# Mutating a nanobody against a Paenibacillus DUF2513 protein

The surface this nanobody covered, on a DUF2513 domain-containing protein from Paenibacillus, consisted of a short exposed strand, neighbouring stretches of helix, and loops carrying both charged and aromatic side chains.

Target sequence: MKRDMELVIRILKVIEEYYTSRSFSLGLEDEGYEDVIVQYHLRIMTEAGLIIIDDVSTLADGKYYINGMTWYGHDFLDSARNEKVLTAAKEKAESKGFDFKSLPIDIIKELLTEGVKNLLECNVTK

Starting nanobody: EVQLVESGGGLVQPGGSLRLSCAASGSISGVYFMAWYRQAPGKGRELVAGIFSDGSTKYADSVKGRFTISRDNAKNTLYLQMNSLRPEDTAVYYCAFVLEDTANGLYSRYWGQGTLVTVSS

Backbone model:
């Protein structure tokens, strides 16, 4: 299964909107995502440190249950949805011949973080 | 809000039997999966038995042939018949219901408070 960064962002937005204190899982069949793809992304997003899943349920009904987003996940989502930050990060990767969405997750985060710092430093120095 | 209340736990001798019940109250709609989990001291919570909305079941290997999960859909009640109990079955047993909200594509899991089962001479 291929990693889909648009699905990663969509899942983070769902968690932001619906998570309170009860763990939940999700299906996105109405958006064209097969459940096997969604559940795969929940697992790898946990491995990347973006979200926390409840470990008691991963084999029971075939679903991973989300028990929150990490600080890292919040920072990732917030930087990725800022249009100026995202555009700057994408342009930098593409200028060096890389597809931004295919980069290692840590490199994607570093580029987003650099975009935030540059905007703030530009504002501060001016 | 959904509330789950377990009952039927207690002290029993090895080889004995217990029947656990889990009554669900509140806004029960879209039941997808119901299950019994257990947690022994110092261990993580593990699946014991589960039943899907289509009636298909799952059992942990350690309880196959000894435990039977069943449900009464009219009463929103889940049962676990536990036969041939062993000391290693000693744990707090938790009921869980999973409800599906098809409008949002969300699966919400609700937990009971747990009922203690002790298997000892």
């Amino acid at each position: 299964m291929k990693r889909d960064m648009e699905l990663v962002i969509r899942i983070l937005k769902v968690i932001e909107e619906y998570y309170t204190s009860r763990s939940f899982s999700l299906g996105l069949e109405d958006e064209g995502y097969e459940d096997v793809i969604v559940q795969y992304h929940l697992r790898i997003m946990t491995e990347a440190g973006l979200i926390i899943i409840d470990d008691v349920s991963t084999l029971a009904d075939g679903k991973y249950y989300i028990n929150g987003m990490t600080w890292y996940g919040h920072d990732f989502l917030d930087s990725a949805r800022n249009e100026k930050v995202l555009t700057a990060a994408k342009e930098k990767a593409e200028s060096k011949g890389f597809d931004f969405k295919s980069l290692p997750i840590d490199i994607i985060k570093e580029l987003l973080t650099e975009g935030v710092k540059n905007l703030l430093e530009c504002n501060v120095t001016k | 809000e959904v509330q789950l209340v377990e009952s039927g736990g207690g002290l029993v001798q090895p080889g004995g039997s217990l029947r656990l019940s889990c009554a669900a109250s509140g806004s029960i709609s879209g039941v997808y999966f119901m299950a019994w989990y257990r947690q022994a001291p110092g261990k993580g919570r593990e699946l014991v038995a589960g039943i899907f909305s289509d009636g298909s079941t799952k059992y942990a290997d350690s309880v196959k042939g000894r435990f039977t999960i069943s449900r009464d859909n009219a009463k929103n009640t889940l049962y676990l018949q536990m036969n041939s109990l062993r000391p290693e079955d000693t744990a707090v047993y938790y009921c869980a219901f999973v409800l599906e909200d098809t409008a949002n594509g969300l699966y919400s899991r609700y937990w009971g408070q747990g009922t203690l089962v002790t298997v000892s001479s």

Every structure and outcome here came from computation, with no affinity ever measured. Numbering runs sequentially along each chain, without an antibody scheme.

In the starting model, CDR3 lay along the target's F24–L26 strand, while CDR1 and CDR2 met its loop around D61. A script chose each round's mutations and applied them to the baseline, meaning the best design so far.

## Round 1: L to M at position 106

Computed binding went down sharply with this CDR3 mutation. L106 had rested against the target's Y18 and F24, and the variant could not be placed reliably. Methionine is also hydrophobic, so leucine's branched, less flexible shape may have suited those rings better.

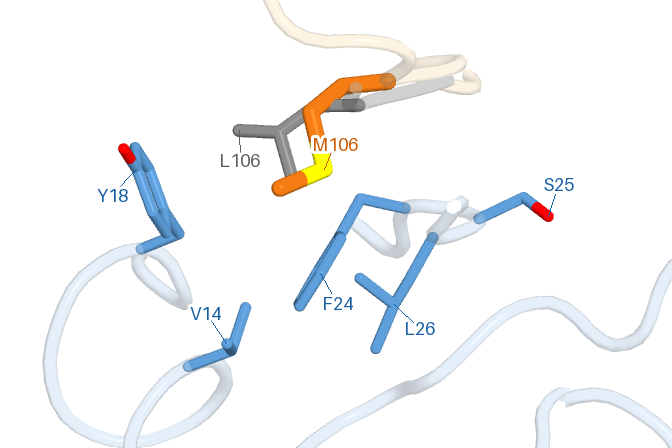
L to M at position 106, with the old side chain gray, the new one orange, and target residues including Y18 and F24 blue. In every panel, a dashed line is a polar contact in that particular model; only those that persist from model to model count as bonds in the text.

## Round 2: G to A at position 105, Y to R at 107, R to N at 109

Together these sent computed binding far down. G105 and Y107 had made backbone hydrogen bonds to the target's G27 and S25, and R109 a salt bridge to its D54. No dependable pose emerged. Neutral asparagine cannot keep a salt bridge, though any of the mutations could have contributed.

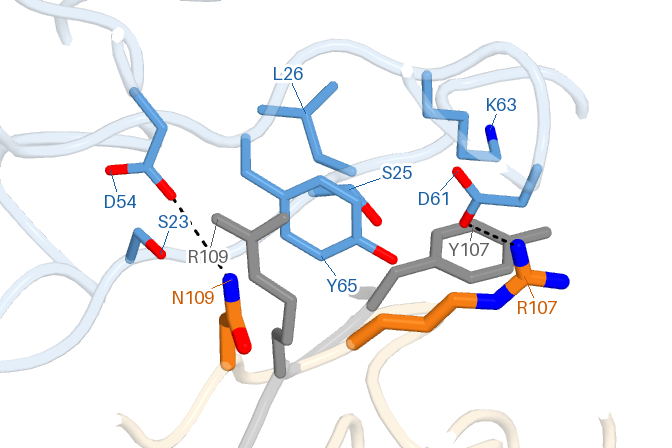
Y to R at position 107 and R to N at 109, near target S25, D54 and Y65.

## Round 3: Y to K at position 32, F to N at 33, L to S at 106

Computed binding dropped steeply. The binder's Y32 had touched target D61 and K63, and its F33 had touched A60 and D61. Removing both rings along with L106 probably stripped away too much packing surface, but the variant's placement was uncertain.

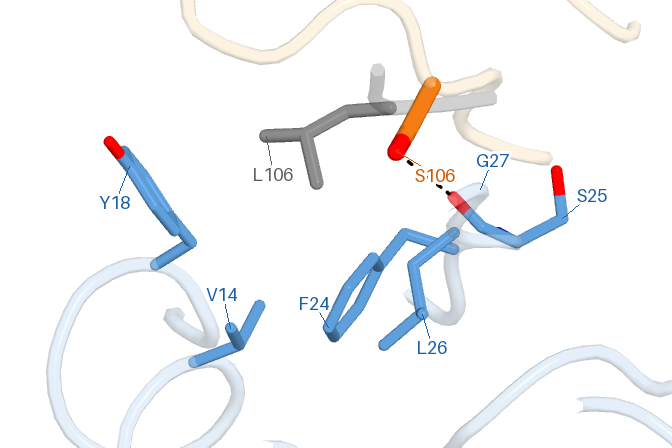
L to S at position 106, beside target Y18, F24 and L26.

## Round 4: G to S at position 30, F to Y at 33, F to Y at 52

This set took computed binding a long way down. G30 had no stable contact, whereas F33 and F52 both lay against target D61. Added hydroxyls might have been awkward beside that loop, although there was no trustworthy pose to check.

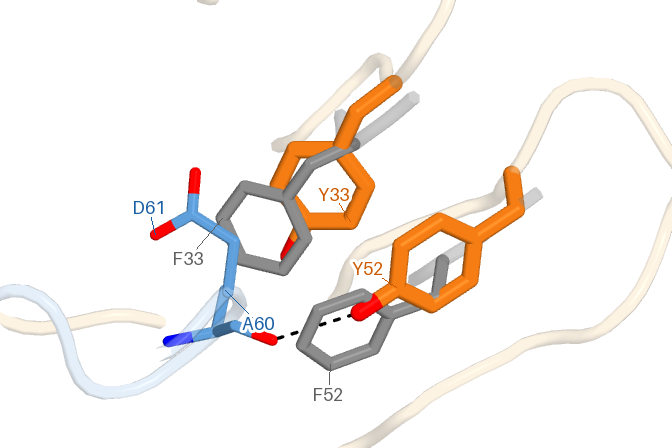
F to Y at positions 33 and 52, beside target A60 and D61.

## Round 5: F to L at position 52, L to M at 106, R to D at 109

Computed binding fell heavily, and the model did not settle on a complex. Aspartate at 109 would be expected to repel target D54, the arginine's former partner. However, M106 had been very costly alone, so the charge reversal could not be singled out.

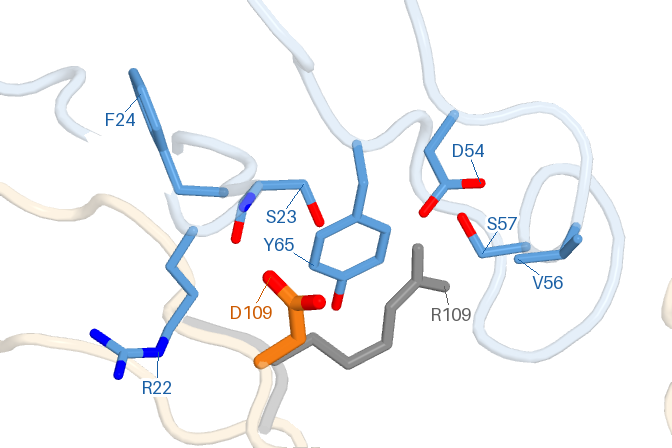
R to D at position 109, laid onto the baseline pose near target D54 and Y65.

## Round 6: A to E at position 103

Computed binding stayed about level. Neither alanine nor glutamate made lasting contact with the target, which probably explained why this CDR3 position tolerated a charge. The mutation was not kept.

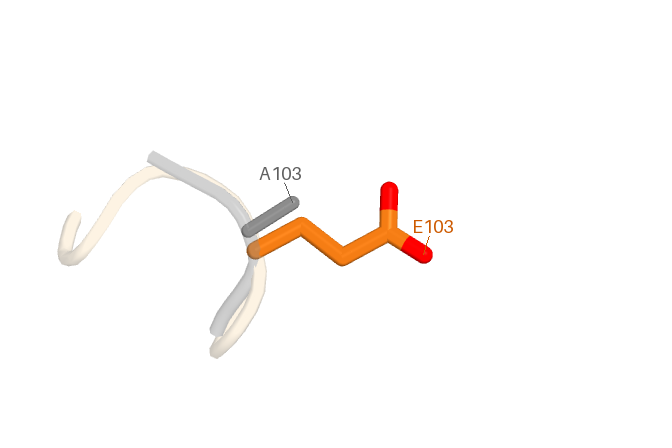
A to E at position 103, with no target residue near enough to draw.

## Round 7: L to W at position 106, S to T at 108, Y to F at 110

Computed binding went down. S108 had only grazed target R22 and S23, while Y110 leaned on R22. Tryptophan may have been too bulky for the leucine's place beside target Y18 and F24, but without a reliable pose the cause stayed open.

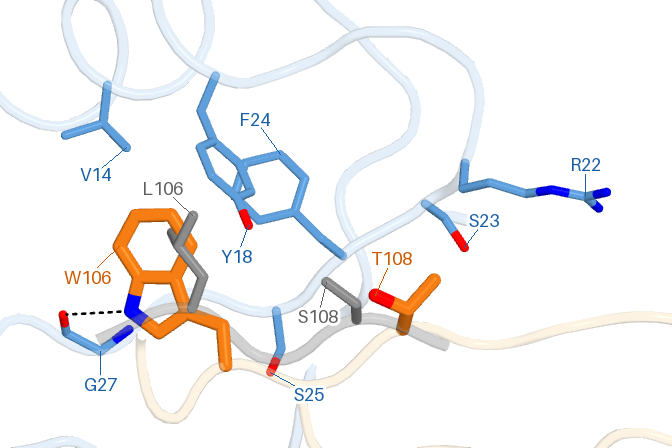
L to W at position 106 and S to T at 108, near target Y18, R22 and F24.

## Round 8: N to L at position 104

With this mutation, computed binding went up. Asparagine had scarcely reached target Y18, whereas leucine packed against it, plausibly because a nonpolar side chain suited the aromatic ring. The binder's R109 also gained a backbone hydrogen bond with target S23. This variant replaced the starting design as the baseline.

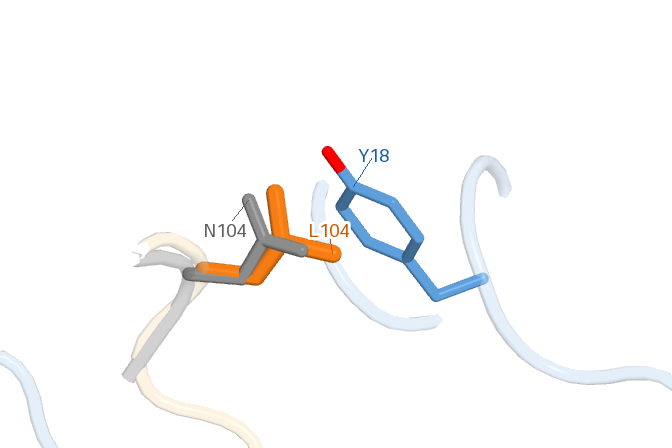
N to L at position 104, beside target Y18.

## Round 9: F to S at position 52, G to L at 105, R to N at 109

Against the new baseline, computed binding went far down. The mutations removed the ring that met target D61 and the arginine that paired with D54 and lay on Y65, while adding bulk near G27. With no credible pose, their effects could not be separated.

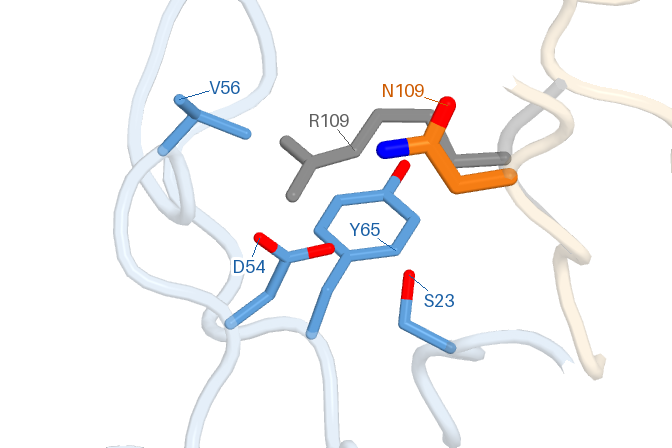
R to N at position 109, near target S23, D54 and Y65.

## Round 10: F to Y at position 52, Y to E at 107, R to M at 109

A large fall in computed binding followed. Y107 had covered target S25, L26 and K63. Glutamate would replace that broad ring poorly, and methionine lacks the charge to pair with target D54. Both explanations were tentative, since the variant's position was unresolved.

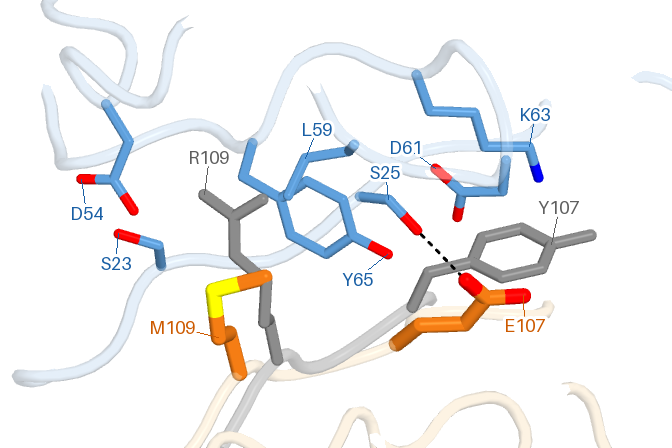
Y to E at position 107 and R to M at 109, near target S25, D54 and K63.

## Round 11: F to Y at position 52

On its own, this mutation drove computed binding sharply down. Phenylalanine had packed against target D61; tyrosine instead hydrogen-bonded to the backbone of target A60. The new bond apparently did not repay the lost packing. This mutation might also have been enough to explain rounds 4 and 10.

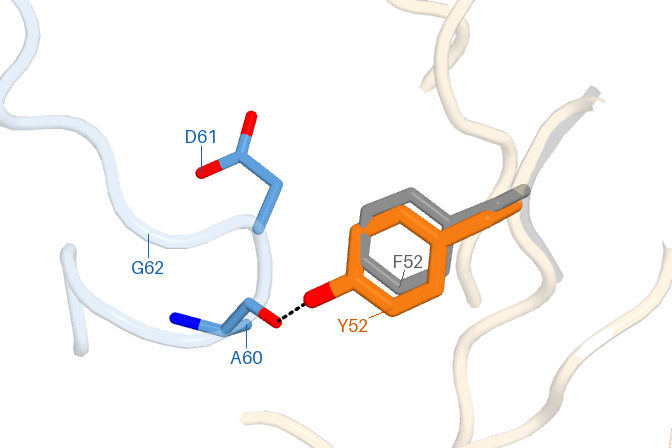
F to Y at position 52, beside target A60, D61 and G62.

## Round 12: Y to S at position 107

Computed binding went down by a wide margin, leaving no convincing pose. Serine could in principle keep the backbone hydrogen bond to target S25, so the loss suggested that tyrosine's side-chain packing across S25, L26 and K63 mattered.

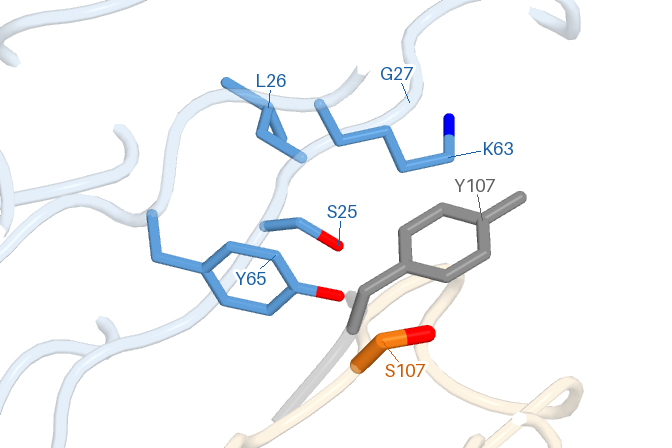
Y to S at position 107, near target S25, L26 and K63.

## Round 13: F to R at position 33

The result was a steep drop in computed binding. Arginine might look like a natural partner for target D61, yet the variant had no well-defined placement. The flat phenylalanine ring probably fitted against target A60 and D61 better than a flexible, charged chain could.

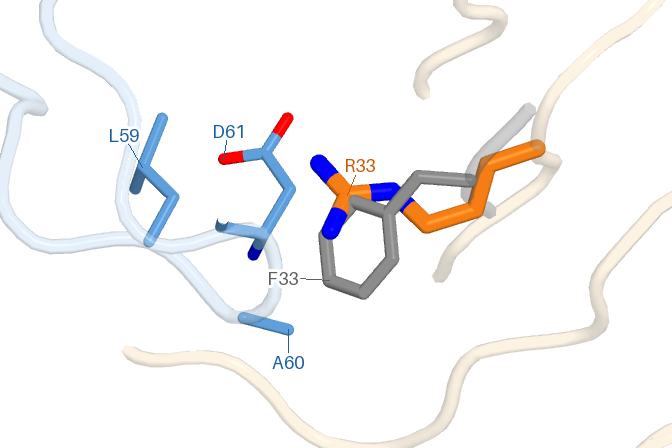
F to R at position 33, beside target L59, A60 and D61.

## Round 14: Y to D at position 32

Here computed binding went far down. Tyrosine had spanned target D61 and K63. Aspartate offers much less surface and could have been repelled by D61, although the complex was too uncertain to confirm this.

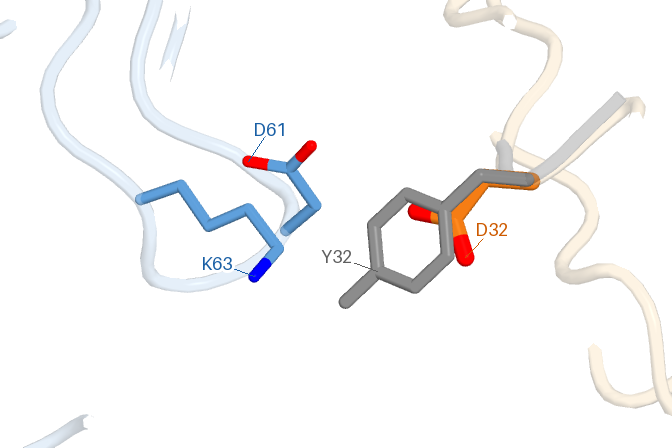
Y to D at position 32, beside target D61 and K63.

## Round 15: T to K at position 102, G to N at 105, S to T at 108

Computed binding went up, and all three mutations joined the baseline. N105 kept the backbone hydrogen bond to target G27, packed against that residue, and added a hydrogen bond to target D30. T108 settled against target R22, which serine had only brushed. Position 102 had no persistent contact before or after.

Elsewhere, the binder's Y37 shifted its packing from target V56 to T58, and both Y37 and R109 gained hydrogen bonds to that threonine's backbone. The binder's K58 lost one to the backbone of target L59. The new contacts at 105 and 108 were plausible contributors, but none of the mutations was tested alone.

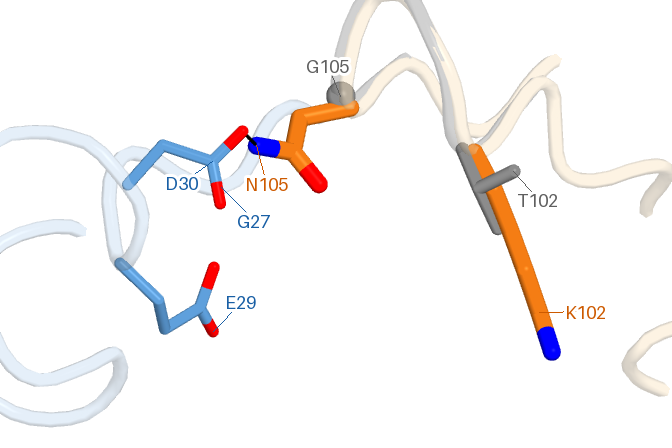
G to N at position 105 and T to K at 102, with target G27, E29 and D30.

## Round 16: F to W at position 52, V to A at 98, L to V at 106

Computed binding fell a long way. W52 still met target D61, but A98 hardly reached target Y65, where valine had packed. V106 kept target Y18 and F24 while losing L26. The shorter side chains may have loosened the interface, and the bulkier tryptophan could also have played a part.

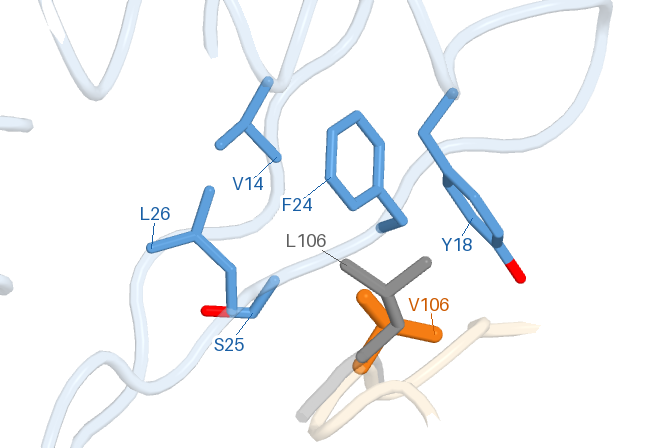
L to V at position 106, near target Y18, F24 and L26.

## The final design and what this target wants

The best design came from round 15 and carried T to K at position 102, N to L at 104, G to N at 105 and S to T at 108. Its computed binding was far above that of the start, and its interface was predicted with confidence.

Final nanobody: EVQLVESGGGLVQPGGSLRLSCAASGSISGVYFMAWYRQAPGKGRELVAGIFSDGSTKYADSVKGRFTISRDNAKNTLYLQMNSLRPEDTAVYYCAFVLEDKALNLYTRYWGQGTLVTVSS

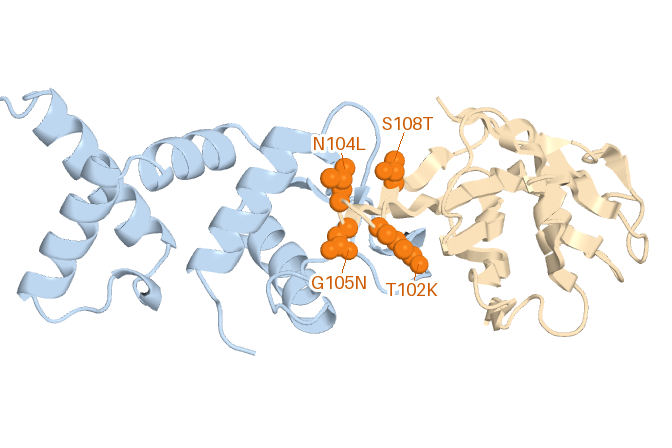
The whole final complex, with the target pale blue, the binder pale orange, and side chains that differ from the start as orange spheres.

The predictions favored a CDR3 whose backbone paired with target S23, S25 and G27. Its preferred side chains were leucine at 104 against target Y18, leucine at 106 against Y18, F24 and L26, and tyrosine at 107 across the strand. Arginine at 109 facing target D54, valine at 98 on Y65, asparagine at 105 reaching D30 and threonine at 108 on R22 also appeared favorable, though these were only ever varied in combinations.

Against the target's A60–K63 loop, the models favored aromatic rings: tyrosine at 32 and phenylalanine at 33 and 52. They argued against swapping the rings at 32, 33 or 107 for the charged or small polar residues tried, and even against mild-looking mutations such as tyrosine at 52 or methionine at 106. The predicted gains came from keeping the established packing and building up lightly engaged CDR3 positions beside it.